# Nanobody design against a Bacteroidaceae thioredoxin-like protein

The target is a thioredoxin-like fold domain-containing protein from Bacteroidaceae.

Target sequence: MIKNVKWFFVVLVFSSLISFSSTKKSVPTEKLALGDKAPELVLCNEMQPLNLQDASGNYTLLSFWASYDASSRAQNAALSHLLKNQDQVKMISISFDRYRSVFNAAVRQDQIDTASCHLEMEGENSKIFKSYGLESGFRNFLLNSEGVIVAKNVTASELASYLN

Starting nanobody, numbered sequentially: QVQLQESGGGLVQAGGSLRLSCAASGSISSFSEVGWYRQAPGKQREFVAISNSRGTNYAGSVKGRFTISRDNAKNTVYLQMNSLEPEDTAVYYCNVGVGFQSYWGQGTQVTVSA

Modelled complex:
Amino acid sequence: MIKNVKWFFVVLVFSSLISFSSTKKSVPTEKLALGDKAPELVLCNEMQPLNLQDASGNYTLLSFWASYDASSRAQNAALSHLLKNQDQVKMISISFDRYRSVFNAAVRQDQIDTASCHLEMEGENSKIFKSYGLESGFRNFLLNSEGVIVAKNVTASELASYLN
Amino acid sequence: QVQLQESGGGLVQAGGSLRLSCAASGSISSFSEVGWYRQAPGKQREFVAISNSRGTNYAGSVKGRFTISRDNAKNTVYLQMNSLEPEDTAVYYCNVGVGFQSYWGQGTQVTVSA
Repeated sequence: MIKNVKWFFVVLVFSSLISFSSTKKSVPTEKLALGDKAPELVLCNEMQPLNLQDASGNYTLLSFWASYDASSRAQNAALSHLLKNQDQVKMISISFDRYRSVFNAAVRQDQIDTASCHLEMEGENSKIFKSYGLESGFRNFLLNSEGVIVAKNVTASELASYLN
Repeated sequence: QVQLQESGGGLVQAGGSLRLSCAASGSISSFSEVGWYRQAPGKQREFVAISNSRGTNYAGSVKGRFTISRDNAKNTVYLQMNSLEPEDTAVYYCNVGVGFQSYWGQGTQVTVSA
């Protein structure tokens, strides 16, 4: 498992010592871990961030997906259907499709209410995609009323067990 | 309908320990999650600790020194704070989730003198 930078560093060590005293052990910090505040969510064509807090104390499910990604699309649809007729959990759905027609077709096919679903047309180049670490895959986040992450990658069945 | 009451705050010297308690009142059978937050003067409220079915996590600044726990039978949440430093001085708030609704206590002052 040699990366370009580590490859260069290994070559230098071969010339003197086997010692990995040069390996400065960095403690991995999990980005967007349990307890982190969700990053500001501003769509590329909007001036104001979406509100990730809830003065009434309700939780928010933040779902990231794209029509070209079967797993996240299926999860977004299942969560959207679960949450449509209740007021305990707000849903904010963000698609990273690059074309409005593709997005509209997916939303219609999946029978999702367009009012709760947003499109980020800059796709994987967007600020949102980077700030939520979506390079490693699409996911969802459950936020408490203060916009703090309390769970990641929640399934519809998990959420359903807490509704009622 | 859930009311929370924190206790156990006070003045302590650096290196000391305190245990905060947060008692819930009202009709509640279990917490879906429990947490502690703190707010130092002139700062935003910040995360300290959280525990739910997905795990337990701490802010980096308190990890290894603070321990969150709970007693479900008493609907009480605890924060054990060891090796306290002056920068731990803040108002500490208990937070619980019941279903998908957050509830907050009024806070308890912790002051750590050098």

All structures and effects here are computed predictions, and none has been confirmed by experiment.

## Variant 1

Problem: What does N52K + R54K + G55L do to the starting nanobody's CDR2?

Solution: It is much less likely to bind, by the model, and has no reliable pose. Originally, N52 and R54 hydrogen-bond to the backbone of target V150 and K152, respectively, and R54 forms a salt bridge with target E158. G55 only grazes target L34. Disturbing these bonds may matter, but no single change can be blamed.

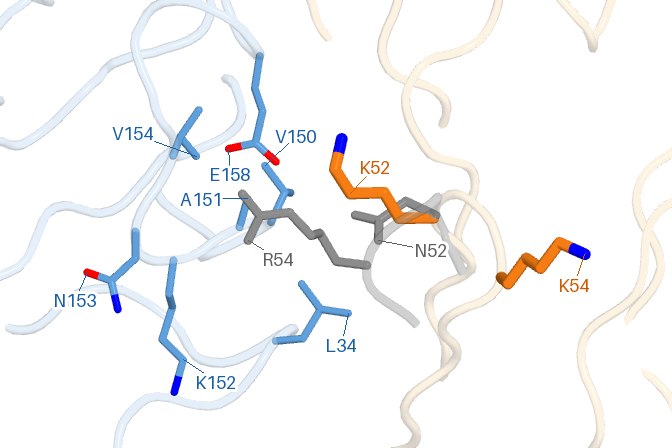
R54K and N52K, laid onto the earlier pose near target V150, K152 and E158, with old side chains gray, new ones orange and target residues blue. Each close-up shows one of several predicted models, with close polar atoms joined by dashes; a bond that most other predictions lack is treated as absent in the text.

## Variant 2

Problem: What does G99R do in CDR3?

Solution: It is predicted to be helpful. Glycine hardly reaches target Y59, whereas R99 hydrogen-bonds to the backbone of target N164 and, through its own backbone, to target Q88. These links may anchor the loop. G99R joins the baseline.

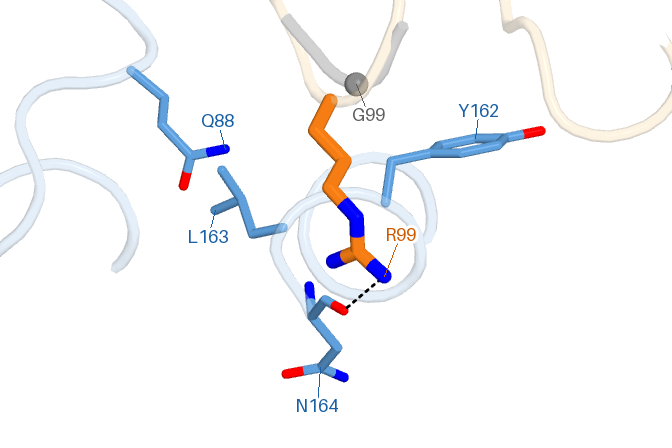
G99R with target Q88, Y162, L163 and N164.

## Variant 3

Problem: How does E33H in CDR1 fare?

Solution: It is predicted to stabilize the complex and is carried forward. Like glutamate, histidine hydrogen-bonds to target Y59 and rests against Y59 and V150. Binder S32 gains contact with target Y162, while binder Y37, R54 and F100 lose interactions. The contacts give no clear explanation, though a largely neutral ring may suit this partly nonpolar patch better than a charge.

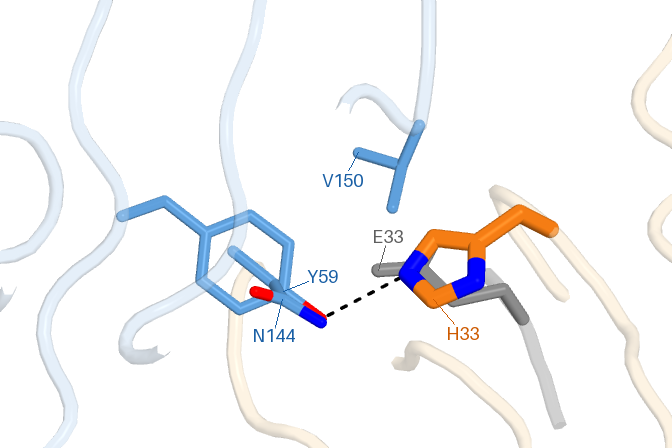
E33H with target Y59, N144 and V150.

## Variant 4

Problem: What follows from N57M in CDR2?

Solution: It is expected to hurt badly, and the model finds no convincing placement. The baseline's N57 lies against target L34 and hydrogen-bonds to its backbone. Methionine lacks the amide, which may be important here.

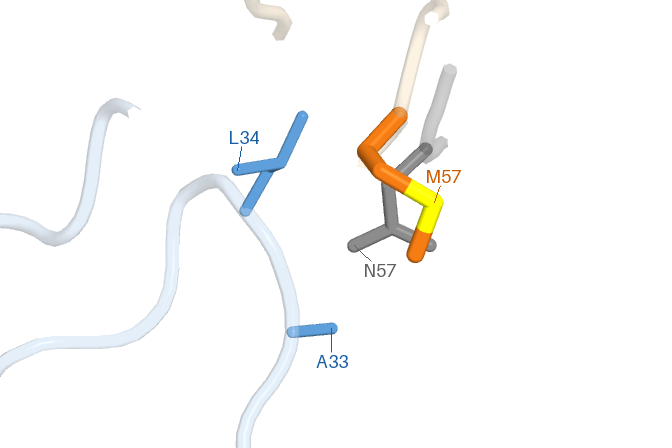
N57M with target A33 and L34.

## Variant 5

Problem: What about N57D?

Solution: This is predicted to be very harmful. Aspartate keeps both the packing and the hydrogen bond with target L34, so the contacts do not explain the loss. Together with N57M, it suggests a preference for a neutral, polar side chain.

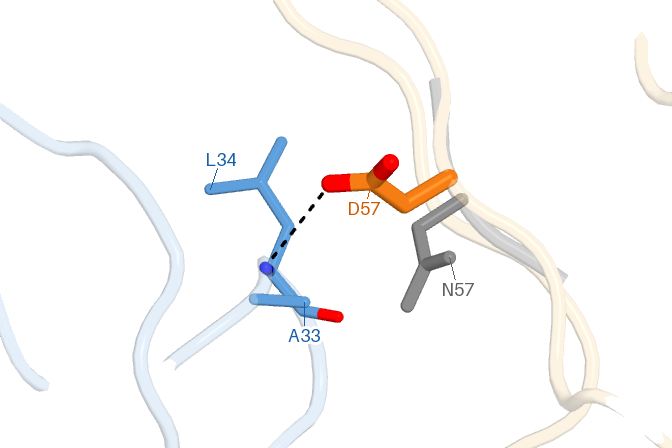
N57D with target A33 and L34.

## Variant 6

Problem: What is the effect of S32G + S53E + F100N?

Solution: The variant is less likely to bind, by the model. F100 sits in a mostly hydrophobic pocket lined by target Y59, Q88, V89, L142, L159, Y162 and L163. N100 touches Q88 and hydrogen-bonds to target N58 and the Y59 backbone, but gives up the hydrophobic packing. Binder position 32 loses target Y162 as E53 gains it. The vacated pocket is a plausible cause, though the changes are not separated.

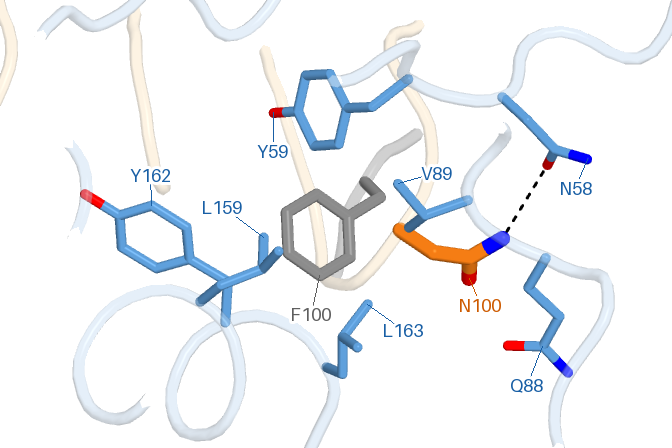
F100N with target N58, Y59, V89, L159 and Y162.

## Variant 7

Problem: How does G55D + F100L + S102H compare with the baseline?

Solution: The combination is expected to help, and it becomes the baseline. D55 packs against target L34, which glycine only brushed. L100 keeps most of the pocket contacts, losing target Q88 and L142. Where S102 hydrogen-bonded to target Y59, H102 lies against Y59, N144 and E146 and hydrogen-bonds to target S145. Broader contact at binder positions 55 and 102 may contribute.

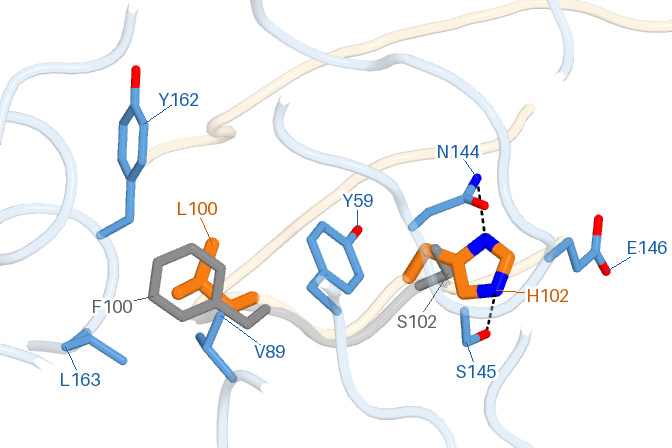
F100L and S102H with target Y59, V89, N144, S145, E146 and Y162.

## Variant 8

Problem: What does the reversal L100F do?

Solution: It is predicted to be harmless, with no real gain. Phenylalanine keeps leucine's contacts and adds target Q88. This suggests that the previous gain comes from G55D, S102H or both. L100 stays.

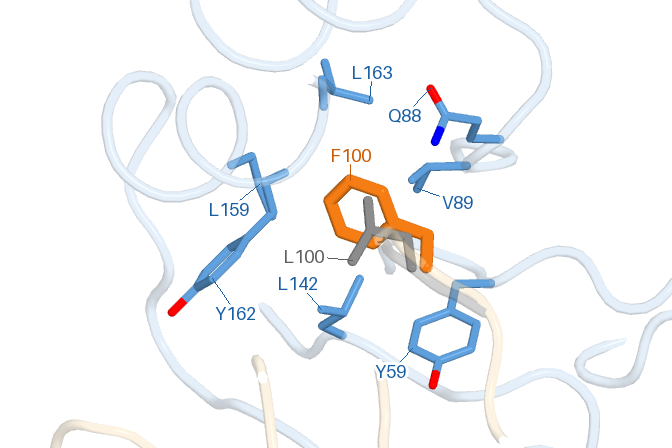
L100F with target Y59, Q88, V89, L159, Y162 and L163.

## Variant 9

Problem: Does Q101K in CDR3 make a difference?

Solution: The variant is about as likely to bind as the baseline, by the model. Glutamine skims target G57, N58 and Y59. Lysine rests on G57 and hydrogen-bonds with target S56, N58 and Y59. Such bonds may merely replace bonds to water. Q101 stays.

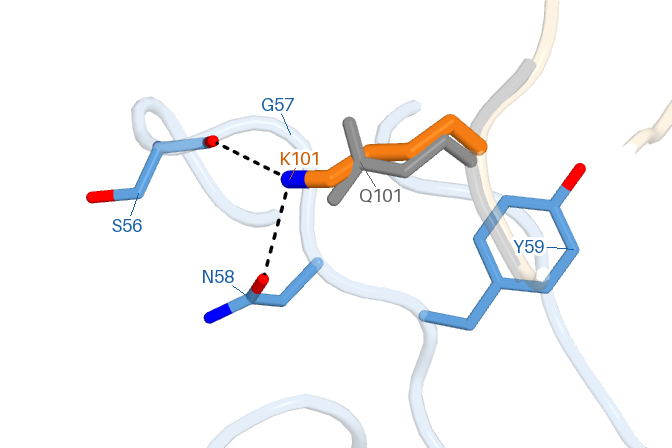
Q101K with target S56, G57, N58 and Y59.

## Variant 10

Problem: What happens with N52F in CDR2?

Solution: It is predicted to destabilize the complex severely. The ring reaches target A151, E158 and Y162 but cannot make asparagine's hydrogen bond to the backbone of target V150. Binder R54 also loses its bond to target K152. The new packing apparently cannot replace these attachments.

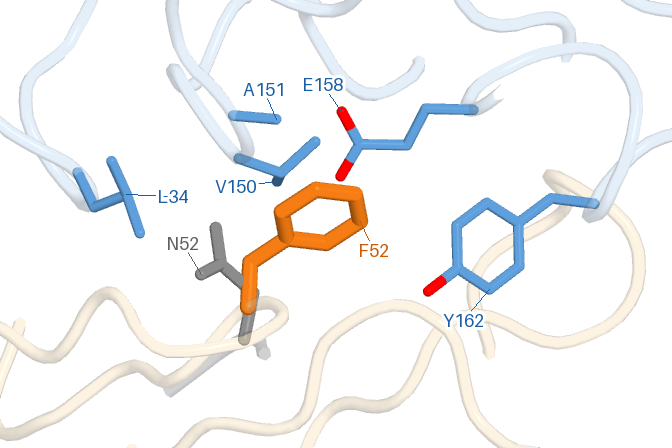
N52F with target V150, A151, E158 and Y162.

## Variant 11

Problem: How does H102P in CDR3 fare?

Solution: It is expected to hurt. Proline still touches target Y59 but loses histidine's contacts with target N144, S145 and E146, and binder I50 parts from target G35. Proline probably suffers from its short reach and inability to donate a hydrogen bond.

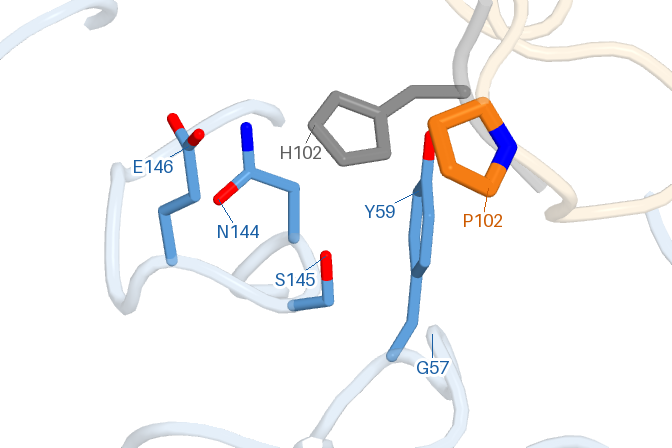
H102P with target Y59, N144, S145 and E146.

## Variant 12

Problem: What does N52K + D55L + H102F do?

Solution: The variant is far less likely to bind, by the model, and has no dependable pose. It replaces side chains that hydrogen-bond to target V150 and S145, and another that lies against target L34. Variant 1 also carries K52 and L55, which casts suspicion on them without isolating either.

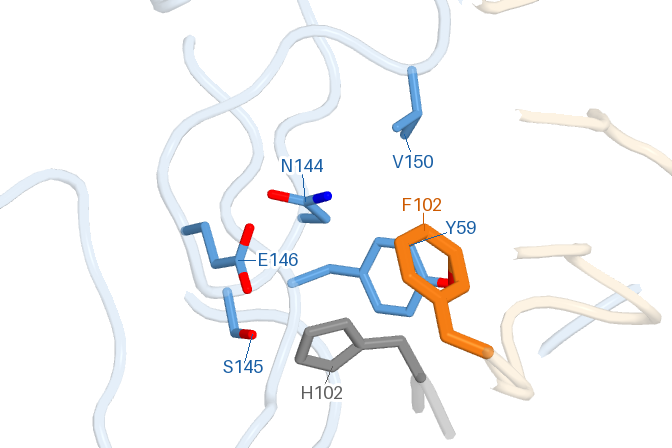
H102F with target Y59, N144, S145 and E146.

## Variant 13

Problem: What is the effect of N52W?

Solution: It is predicted to be harmful, though less so than N52F. Tryptophan spreads across target L142, V150, A151, V154, E158 and Y162 and hydrogen-bonds to E158. However, asparagine's bond to V150 disappears, as do binder R54's bond to target K152 and its salt bridge. The wider contact may compensate only in part.

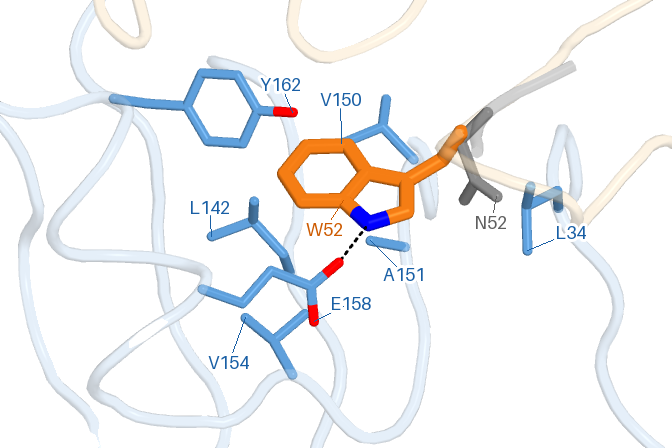
N52W with target L142, V150, A151, V154, E158 and Y162.

## Variant 14

Problem: What does S32Y do in CDR1?

Solution: It is expected neither to help nor to hurt. Tyrosine keeps serine's contact with target Y162, adds target L142 and A151, and hydrogen-bonds to target E158. There seems to be room for a ring but no reward, so S32 stays.

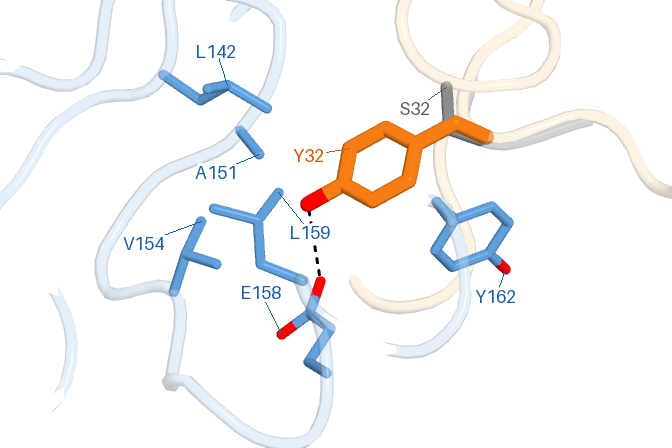
S32Y with target L142, A151, E158 and Y162.

## Variant 15

Problem: How does S29G + R99F + L100G fare?

Solution: It is predicted to destabilize the complex greatly. G29 loses serine's faint contact with target N164. F99 lies against N164, as arginine now does, and its backbone bonds to target Q88. G100 makes a backbone hydrogen bond with target Y162 but has no side chain to fill leucine's pocket. As in variant 6, the empty pocket is a likely but unproven cause.

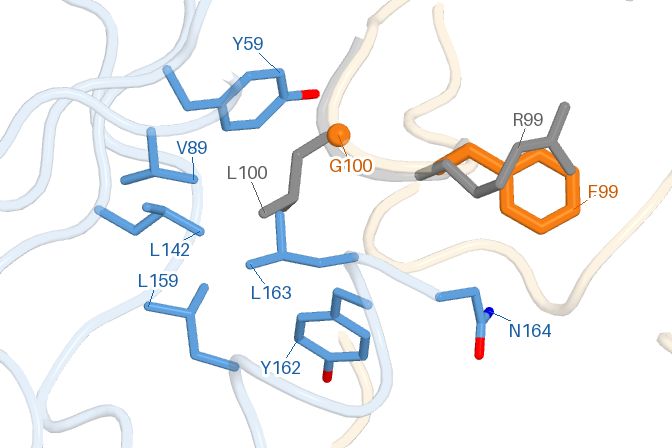
L100G and R99F with target Y59, V89, L159, Y162, L163 and N164.

## Variant 16

Problem: What follows from S53I in CDR2?

Solution: It is predicted to be harmless but brings no benefit. Serine only just reaches target E158 and Y162, while isoleucine packs against E158. A nonpolar group probably gains little beside this charged residue. S53 stays.

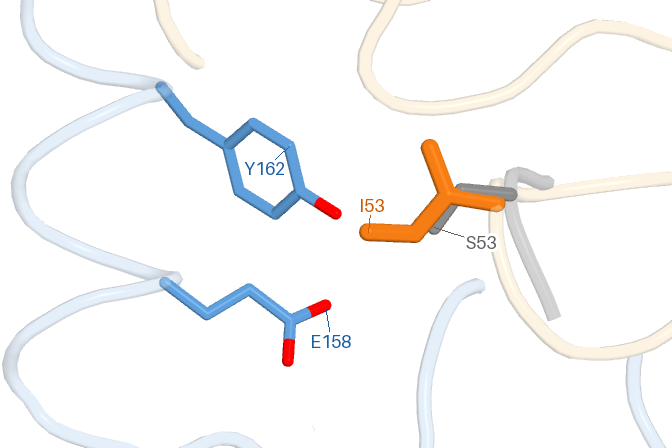
S53I with target E158 and Y162.

## Variant 17

Problem: What does G97D do in CDR3?

Solution: It is expected to hurt substantially. Glycine leaves space beside target Y59, which aspartate now touches and hydrogen-bonds to. Binder H33 loses its own bond to Y59, and binder H102 loses contact with target Y59 and N144. The added side chain appears to crowd out both histidines.

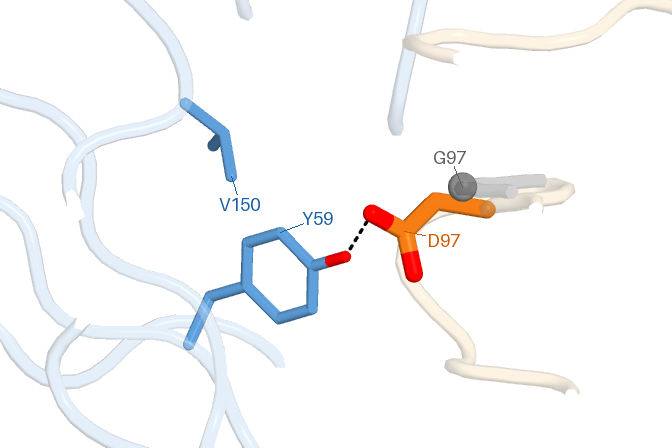
G97D with target Y59 and V150.

## Variant 18

Problem: How does L100Y compare with the baseline?

Solution: It is about equally likely to bind, by the model. Tyrosine keeps leucine's contacts, adds target L142 and hydrogen-bonds to the backbone of target L159. The pocket seems to accept leucine and these aromatic side chains alike. L100 stays.

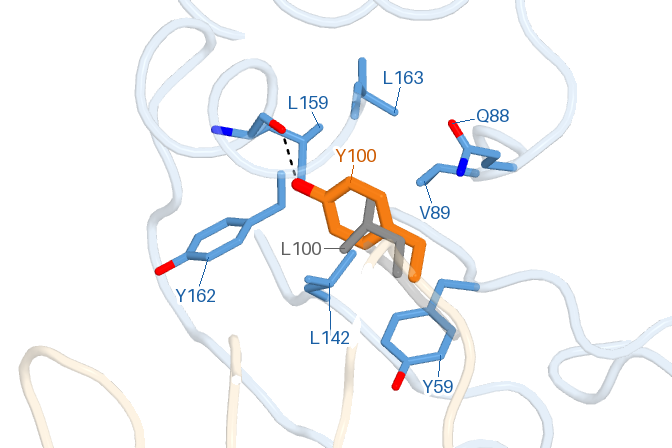
L100Y with target Y59, V89, L142, L159, Y162 and L163.

## The final design

The best design is variant 7, carrying E33H + G55D + G99R + F100L + S102H. By the model, it is far more likely to bind than the starting nanobody, and its interface is predicted with confidence.

Final sequence: QVQLQESGGGLVQAGGSLRLSCAASGSISSFSHVGWYRQAPGKQREFVAISNSRDTNYAGSVKGRFTISRDNAKNTVYLQMNSLEPEDTAVYYCNVGVRLQHYWGQGTQVTVSA

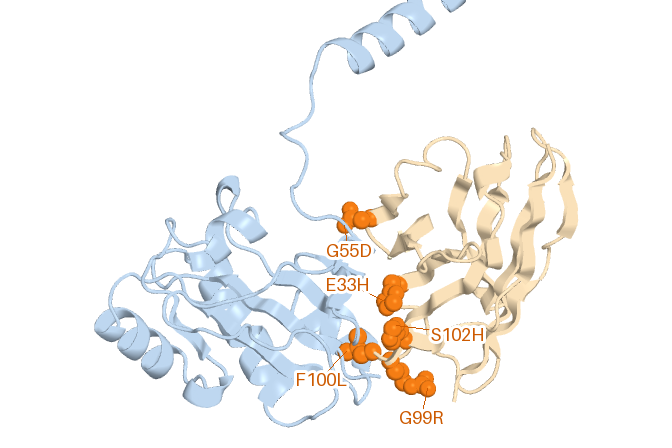
The final complex, with the target pale blue, the binder pale orange and side chains that differ from the start as orange spheres.

## What this target wants

The predictions favor a large hydrophobic side chain at binder position 100, among target Y59, V89, L159, Y162 and L163. Leucine, phenylalanine and tyrosine serve about equally. Around it, they favor H33 bonded to target Y59, R99 against target N164, and H102 along target N144 to E146, with G97 leaving room for the histidines.

In CDR2, they favor keeping the polar side chains that grip the target's backbone: N52 at V150, N57 at L34, and R54 at K152, along with its salt bridge to E158. Binder I50 and D55 pack against target L34, although the individual value of I50, R54 and D55 is untested.

The predictions argue against aromatic rings at binder position 52, methionine or aspartate at 57, aspartate at 97, proline at 102 and, less certainly, asparagine or glycine at 100. Extra contacts at 32, 53 and 101 bring no predicted gain, and new contacts that displace existing hydrogen bonds tend to cost more than they add.